Q: What is the target?

A: The small, regulatory subunit of bacterial acetolactate synthase.

Q: What are the starting sequences?

Target: MPPRVNHHTIVALVEDKPGVLNRIASKWRQRGFNIESLAVGHSEIPGLSRMTFTIDGATHDVEQVTKQLFKVIEVVEISDITHEDVVARELALIRVTATPNTRSQLIELGRVFRANIVDVAQDSLIFEVTGDEDKVEAFYELLLPYGVKELMRTGRIAMARGGAGHPHVGEGQRRYRSAGEGKAQVGSLL

Starting 63-residue minibinder: MDFRLIERRPDFLVFESDSGPVTARLENELKYVKTYTFTDSDGDTYLAIVEKGEVNVPIIRRN

Predicted starting complex, target first:
């Protein structure tokens, strides 16, 4: 029976300032949410970074925390894109045990998933695989019988599909969008 | 040994081989792939991988 708690994908545009990440993460933790993944990188706008959070939580509670995050002045844009049509991707590095008897099987399996072998050692291989979470998970699952020594996943990054896309947020403007609304709220930075 | 897919059903695949048809049974069903396993007449075990959105069904020898 599937849980009623949904996975939420929250994307935010934030200022590149010390303490901003900690302040944002603390808001999620204060409400008892489990952050499943977090990815951060510079955005197309100098001085701003984009974050993708994957969070388990009830929709109402997630909406409340997201609204509180929008009150943090360094948060320029925040959107719950969980119910939108999205493009999502992840990169994983997987170290797997490799023996003379299994090495060719592993190479072939990597080819099936279009994974790259990025390291070869006496008793192991490192694969690099990119794709959505289902692809990465499937590759990992099929590697388990060989002995996975180490898994490193970036976590998902995501953006909503759509022809018009999100409007560019100008300096001094901020946007908020809750799950299911489909519209941004525009407000002034103080 | 070469295997050519001749029948595809949710729970099994049938491949033509030098020794006649062999049936592969569903092993794993994941969101991205289904895997099927079979044993040829020589006792070698194989994994057939059906990937979402792909026409080819690669086969990997396990032993």
């Amino acid at each position: 029976m599937p849980p009623r708690v949904n996975h939420h994908t929250i994307v935010a545009l934030v200022e590149d300032k010390p303490g901003v990440l900690n302040r944002i993460a603390s808001k999620w933790r204060q409400r008892g949410f489990n952050i499943e993944s977090l990815a951060v990188g510079h955005s197309e706008i100098p001085g701003l970074s984009r974050m993708t959070f994957t969070i388990d939580g009830a929709t109402h509670d997630v909406e409340q925390v997201t609204k509180q995050l929008f009150k943090v002045i360094e948060v320029v844009e925040i959107s719950d894109i969980t119910h939108e049509d999205v493009v999502a991707r992840e990169l994983a590095l997987i170290r797997v045990t490799a023996t003379p008897n299994t090495r060719s099987q592993l190479i072939e399996l990597g080819r099936v998933f279009r994974a790259n072998i990025v390291d070869v050692a006496q008793d192991s291989l490192i694969f690099e695989v990119t794709g959505d979470e289902d692809k990465v998970e499937a590759f990992y699952e099929l590697l388990l019988p060989y002995g996975v020594k180490e898994l490193m996943r970036t976590g998902r990054i995501a953006m909503a599909r759509g022809g018009a896309g999100h409007p560019h947020v100008g300096e001094g403007q901020r946007r908020y969008r809750s799950a299911g609304e489909g519209k941004a709220q525009v407000g002034s930075l103080l | 040994m070469d295997f050519r897919l001749i029948e595809r059903r949710p729970d099994f695949l049938v491949f033509e081989s030098d020794s006649g048809p062999v049936t592969a049974r569903l092993e794993n069903e994941l969101k991205y792939v289904k895997t099927y396993t079979f044993t040829d007449s020589d006792g070698d075990t194989y994994l057939a991988i059906v990937e979402k959105g792909e026409v080819n069904v690669p086969i990997i020898r396990r032993n």

Q: Where is the site?

A: On a helical surface of the target. Leu109, Val112, Phe113, Ala138 and Leu142 form a nonpolar patch, with Gln105, Glu108, Asp134, Lys135, Glu141 and Tyr146 around it, and Arg114 and Asp132 in nearby loops. All structures and binding effects here are computed, with no experimental test. Every replacement is made in the binder's best design so far, the incumbent.

Q: The first candidate is Glu51Asp+Arg62Leu. Binder Glu51 forms a salt bridge with target Arg114, and Arg62's backbone hydrogen-bonds to target Gln105. Is this bad news for binding?

A: Yes, predicted binding suffers, and no reliable pose emerges. The shorter aspartate may fall short of Arg114, but either replacement could be responsible.

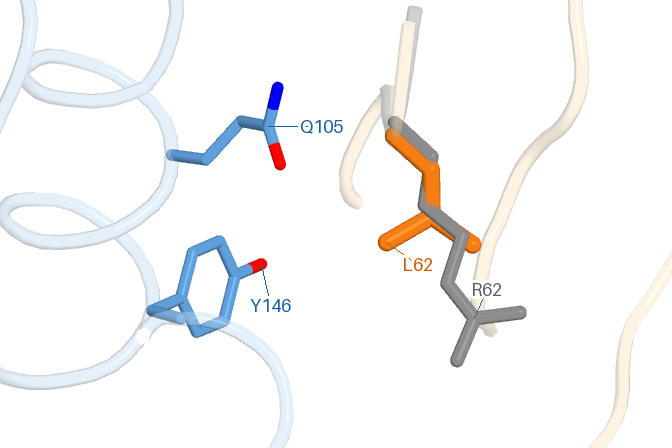
Arg62Leu laid onto the earlier pose near Gln105 and Tyr146, with old side chains gray, new ones orange and target residues blue. Throughout, dashed lines are the polar contacts of just the one model drawn; the text follows the consensus of the predictions, so the two can differ.

Q: In Asn28Gly+Val33Met, strand residue Asn28 grazes target Leu142, while Val33 rests against target Phe113 and Ala138. Better, worse or the same?

A: Far worse in the prediction, with no dependable placement. Glycine may loosen the strand, or methionine may crowd the patch.

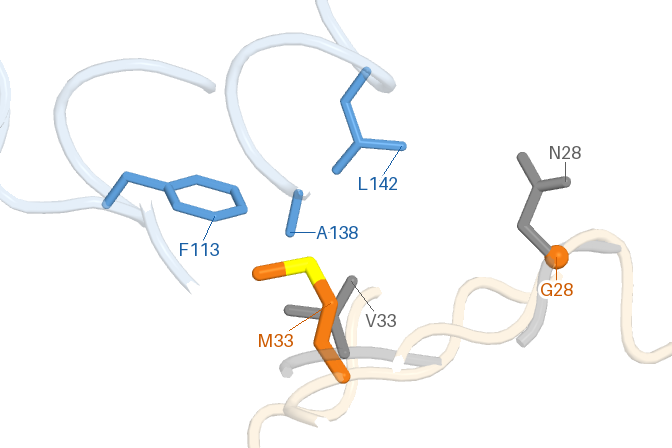
Asn28Gly+Val33Met laid onto the earlier pose, with target Phe113, Ala138 and Leu142.

Q: Is Asn28Arg, at that same light contact with target Leu142, likely to be harmful?

A: No, it is predicted to help, and becomes the incumbent. Arg28 forms a salt bridge with target Glu141, suggesting that a long, positive side chain suits this acidic rim. Elsewhere, binder Asn56 replaces Pro58 against target Val112, and Ile59 picks up target Gln105 and Glu108.

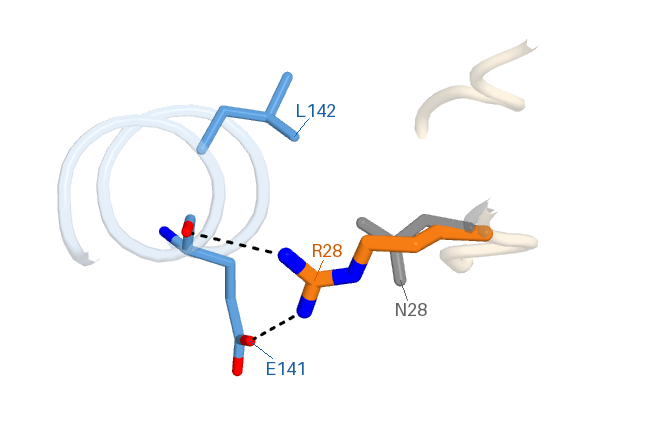
Asn28Arg beside target Glu141 and Leu142.

Q: Take Tyr32Phe+Arg61Val. Loop residue Tyr32 lies against target Phe113, Asp134, Lys135 and Ala138 and hydrogen-bonds to Arg114, while Arg61 brushes target Gln105. Does binding suffer?

A: Yes, heavily, by prediction, and the pose is uncertain. Phenylalanine lacks the hydroxyl that may suit this partly polar spot, though Val61 could also be the cause.

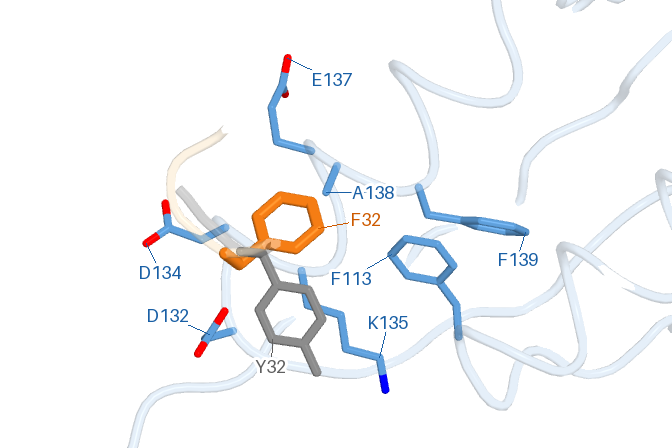
Tyr32Phe laid onto the earlier pose, near target Phe113, Asp134, Lys135 and Ala138.

Q: Arg28Lys+Ile49Trp alters the partner of target Glu141 and a strand residue touching target Val112. How does it compare with the incumbent?

A: It is modeled as much worse, without a trustworthy pose. Lysine keeps the charge but has less reach, and tryptophan may be too bulky beside Val112.

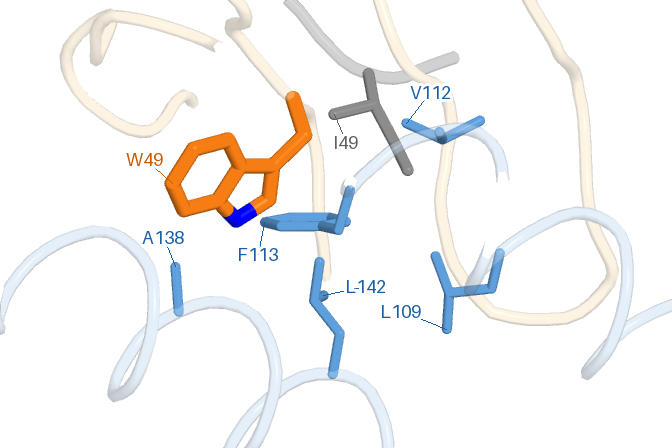
Ile49Trp among target Leu109, Val112, Phe113, Ala138 and Leu142.

Q: With Lys31Phe+Arg62Gln, loop residue Lys31 starts against target Asp134, and Arg62 has its backbone bond to target Gln105. Is harm likely?

A: Yes, a large loss is predicted, and the binder has no clear placement. An aromatic ring plausibly suits an acidic neighbor less than lysine does, but that replacement isn't tested alone.

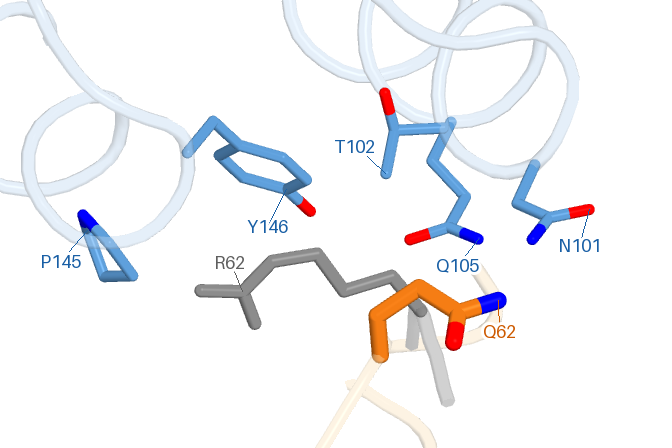
Arg62Gln near target Gln105, Pro145 and Tyr146.

Q: Arg28Met+Tyr32Ala changes the Glu141 partner and the ring lying against target Phe113 and Lys135. Bad news?

A: Yes, very bad for predicted binding, with no convincing pose. Methionine cannot form a salt bridge and alanine covers little surface, so both may contribute.

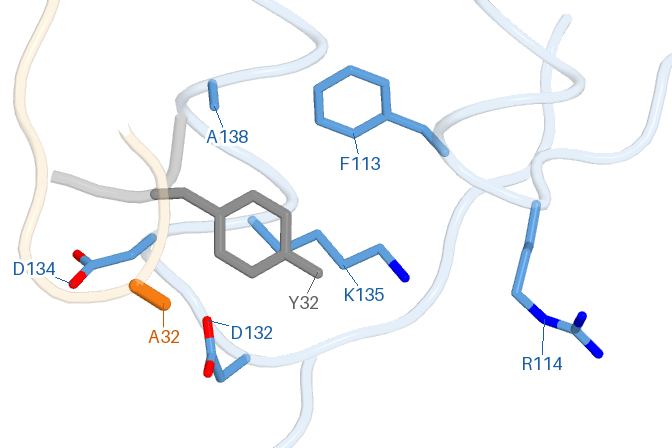
Tyr32Ala near target Phe113, Arg114, Asp134 and Lys135.

Q: Arg62Lys alone changes the loop residue whose backbone bonds to target Gln105. Better, worse or level?

A: Worse, as modeled. Lys62 keeps that bond and also leans on Gln105, while binder Ile59 loses touch with it. These small shifts don't clearly explain the decline.

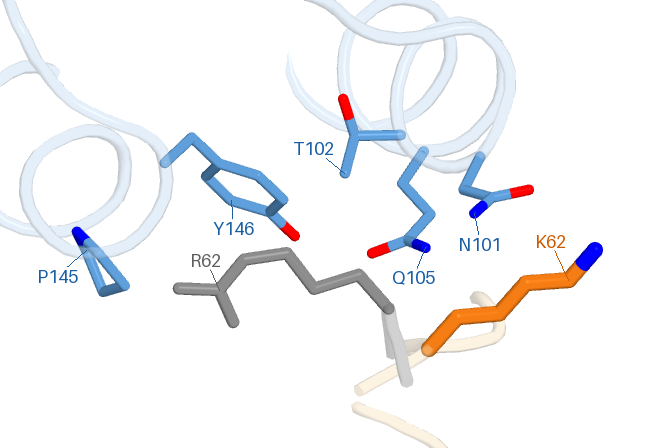
Arg62Lys near target Thr102, Gln105 and Tyr146.

Q: Arg28Ile+Glu51Lys replaces residues that began as salt-bridge partners of target Glu141 and Arg114, respectively. Is it likely to hurt?

A: Yes, severely, in the prediction, which finds no reliable pose. Isoleucine offers Glu141 no charge, and Lys51 may repel Arg114.

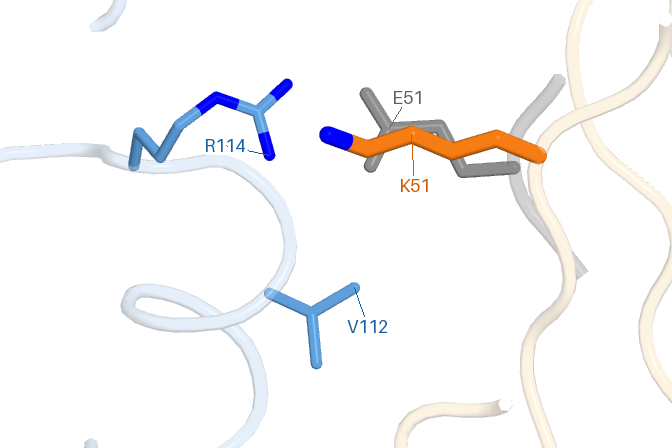
Glu51Lys laid onto the earlier pose, with target Val112 and Arg114.

Q: Does Arg28Tyr, changing only the partner of target Glu141, spell trouble?

A: Yes, predicted binding falls sharply and the placement becomes uncertain. This isolates position 28, where a neutral ring apparently cannot substitute for arginine. Lost charge may not be the whole story, since the starting asparagine holds a pose without it.

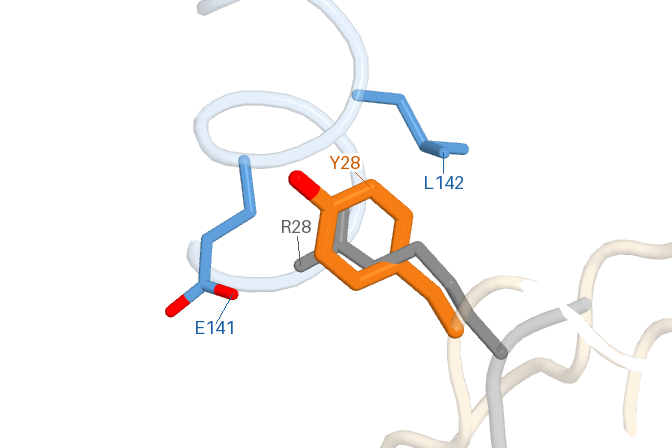
Arg28Tyr beside target Glu141 and Leu142.

Q: In Ile59Asp+Arg62Trp, strand residue Ile59 contacts target Gln105, Glu108 and Leu109, and Arg62 bonds to Gln105 through its backbone. Where does this candidate rank?

A: Far below the incumbent, by prediction, with no settled pose. Aspartate may be unwelcome beside acidic Glu108 and nonpolar Leu109, though tryptophan's bulk could matter too.

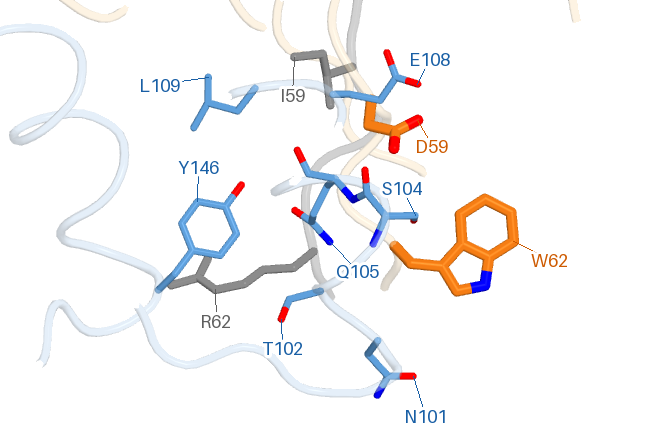
Ile59Asp+Arg62Trp laid onto the earlier pose, near target Gln105, Glu108 and Leu109.

Q: Arg28Gln+Ile59Lys changes the Glu141 partner and that same isoleucine against target Leu109. Likely harmful?

A: Yes, a large drop is predicted, again without a dependable pose. Position 59 may prefer a nonpolar side chain to either charge, but Arg28 is lost too, so that remains tentative.

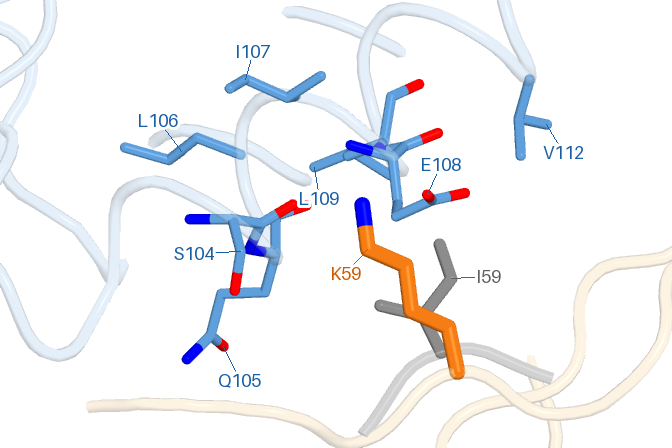
Ile59Lys laid onto the earlier pose, near target Gln105, Glu108 and Leu109.

Q: Consider Glu29Asp+Arg62Leu. Strand residue Glu29 has no lasting target contact, and Arg62 has its backbone bond to target Gln105. Is it bad news?

A: No, predicted binding rises, and both replacements enter the incumbent. Leu62 keeps the backbone bond, and Asp29 still has no steady partner. Binder Leu30 gains target Leu142, while Pro58 and Ile60 take over contacts with target Val112 and Glu108 from Asn56 and Ile59. This resettling may help, but neither replacement can be credited alone. Leucine being tolerated here casts suspicion on Asp51 in the first candidate.

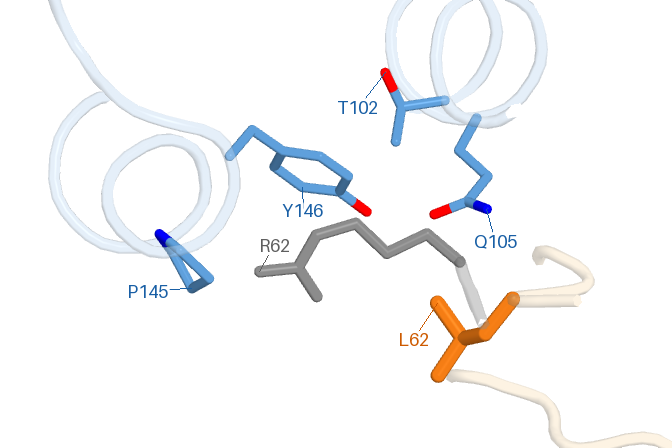
Arg62Leu near target Gln105, Pro145 and Tyr146.

Q: Arg28Tyr+Ile49Ala changes the residues meeting target Glu141 and Val112. Better, worse or the same?

A: Far worse, as computed, and the binder sits differently. Tyr28 now lies against target Glu108 and Val112, while Ala49 only skims Leu142. The old side chains probably help hold the earlier orientation.

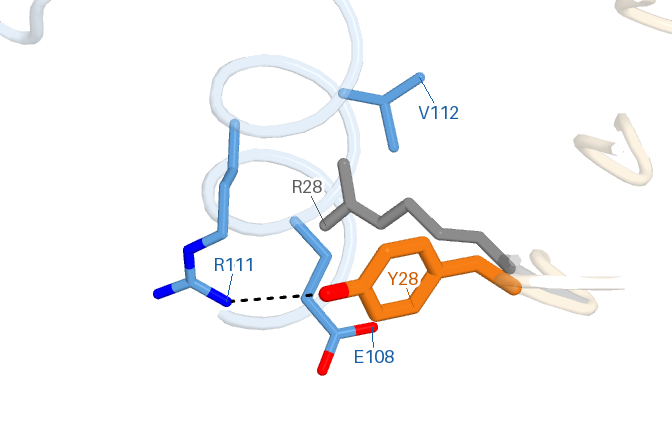
Arg28Tyr with the old binder laid onto the new pose, near target Glu108, Arg111 and Val112.

Q: Loop residue Pro58 touches target Val112. Is Pro58Ser likely to do damage?

A: No, it is predicted to be about neutral, and the incumbent keeps proline. Serine also touches Val112, so this contact seems not to need the ring.

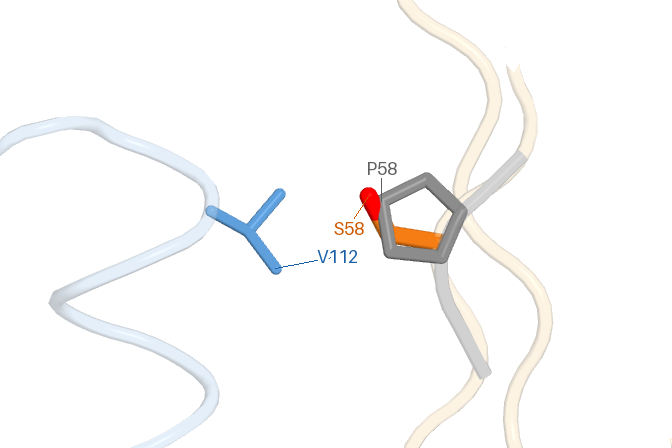
Pro58Ser beside target Val112.

Q: Take Glu51Leu+Lys52Arg. In the incumbent, strand residue Glu51 now only grazes target Val112, and loop residue Lys52 has no steady contact. Does binding suffer?

A: No, it is predicted to improve, and this becomes the incumbent. Leu51 nestles against target Val112 and Phe113, Arg52 forms salt bridges with target Asp132 and Asp134, and binder Glu54 pairs with target Arg114. Binder Leu30 loses target Leu142. The gain plausibly comes from matching nonpolar surfaces and opposite charges, though the replacements' shares are unknown.

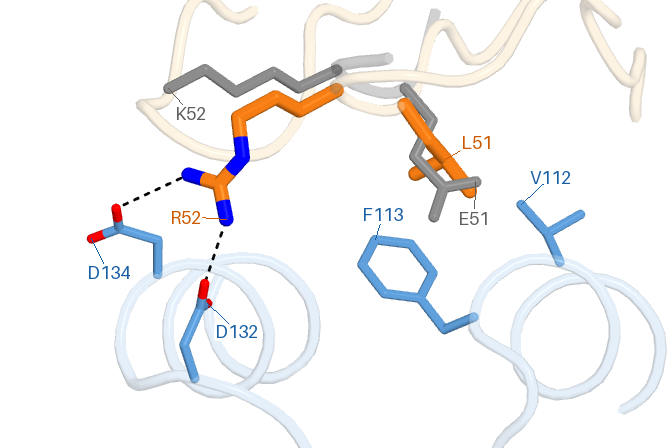
Glu51Leu+Lys52Arg with target Val112, Phe113, Asp132 and Asp134.

Q: Strand residue Val33 sits against target Phe113, Ala138 and Leu142. How does Val33Ala compare?

A: Better, in the prediction, and it is carried forward. Ala33 only brushes Phe113 and Ala138, while binder Leu30 regains Leu142. A smaller side chain may let its neighbors seat more comfortably, which also fits the poor showing of the methionine candidate.

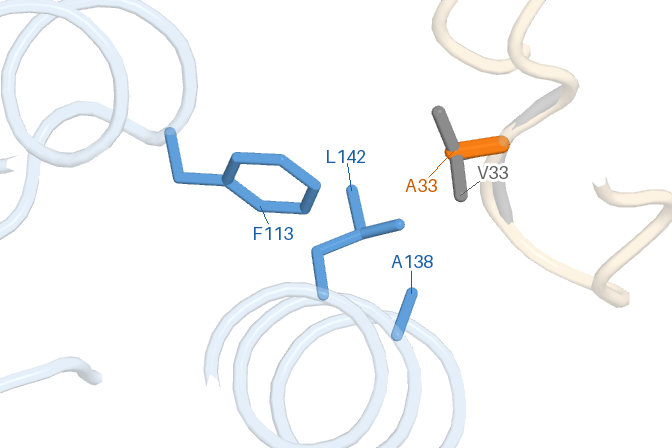
Val33Ala facing target Phe113, Ala138 and Leu142.

Q: Strand residue Glu27 makes no lasting target contact. Is Glu27Thr likely to be harmful?

A: No, predicted binding is about unchanged, and glutamate stays. Threonine finds no steady partner either, which probably explains the indifference.

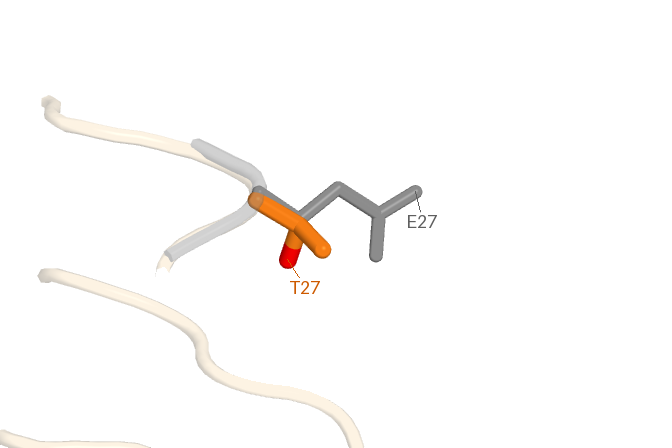
Glu27Thr, with no target residue close enough to draw.

Q: Which design is best overall?

A: The one carrying Asn28Arg+Glu29Asp+Val33Ala+Glu51Leu+Lys52Arg+Arg62Leu. It is predicted to bind far better than the start, with a confidently modeled interface.

Final sequence: MDFRLIERRPDFLVFESDSGPVTARLERDLKYAKTYTFTDSDGDTYLAIVLRGEVNVPIIRLN

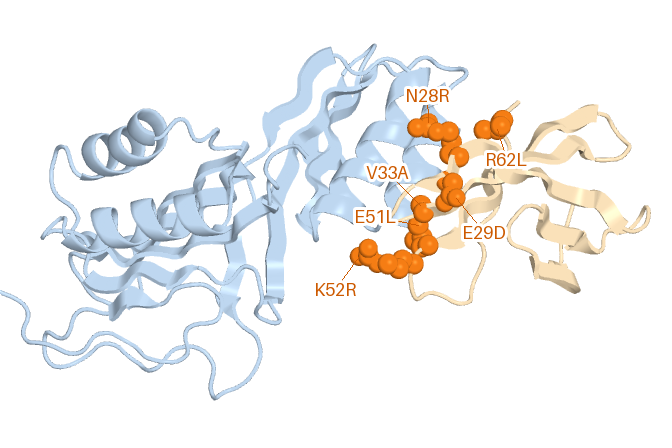
The final complex, with the target pale blue, the binder pale orange and side chains that differ from the start as orange spheres.

Q: What does this target want from a binder?

A: The predictions favor a nonpolar center ringed by complementary charges. Binder Leu30 and Thr35 cover target Leu142, Ile49 and Leu51 meet Val112, and Ile60 meets Leu109. Tyr32 spans target Phe113 and its polar neighbors, while position 33 does best small. At the rim, the models favor Arg28 for target Glu141, Arg52 for Asp132 and Asp134, and Glu54 for Arg114, with Lys31 beside Asp134. Position 62 bonds to target Gln105 through its backbone, although its side chain still matters. Positions 27 and 58 tolerate the small polar residues tried.

The clearest thing to avoid is giving up Arg28. On weaker evidence from paired replacements, the predictions also discourage replacing Tyr32, adding bulk at 33, making 49 much larger or smaller, and putting charge at 59 or lysine at 51.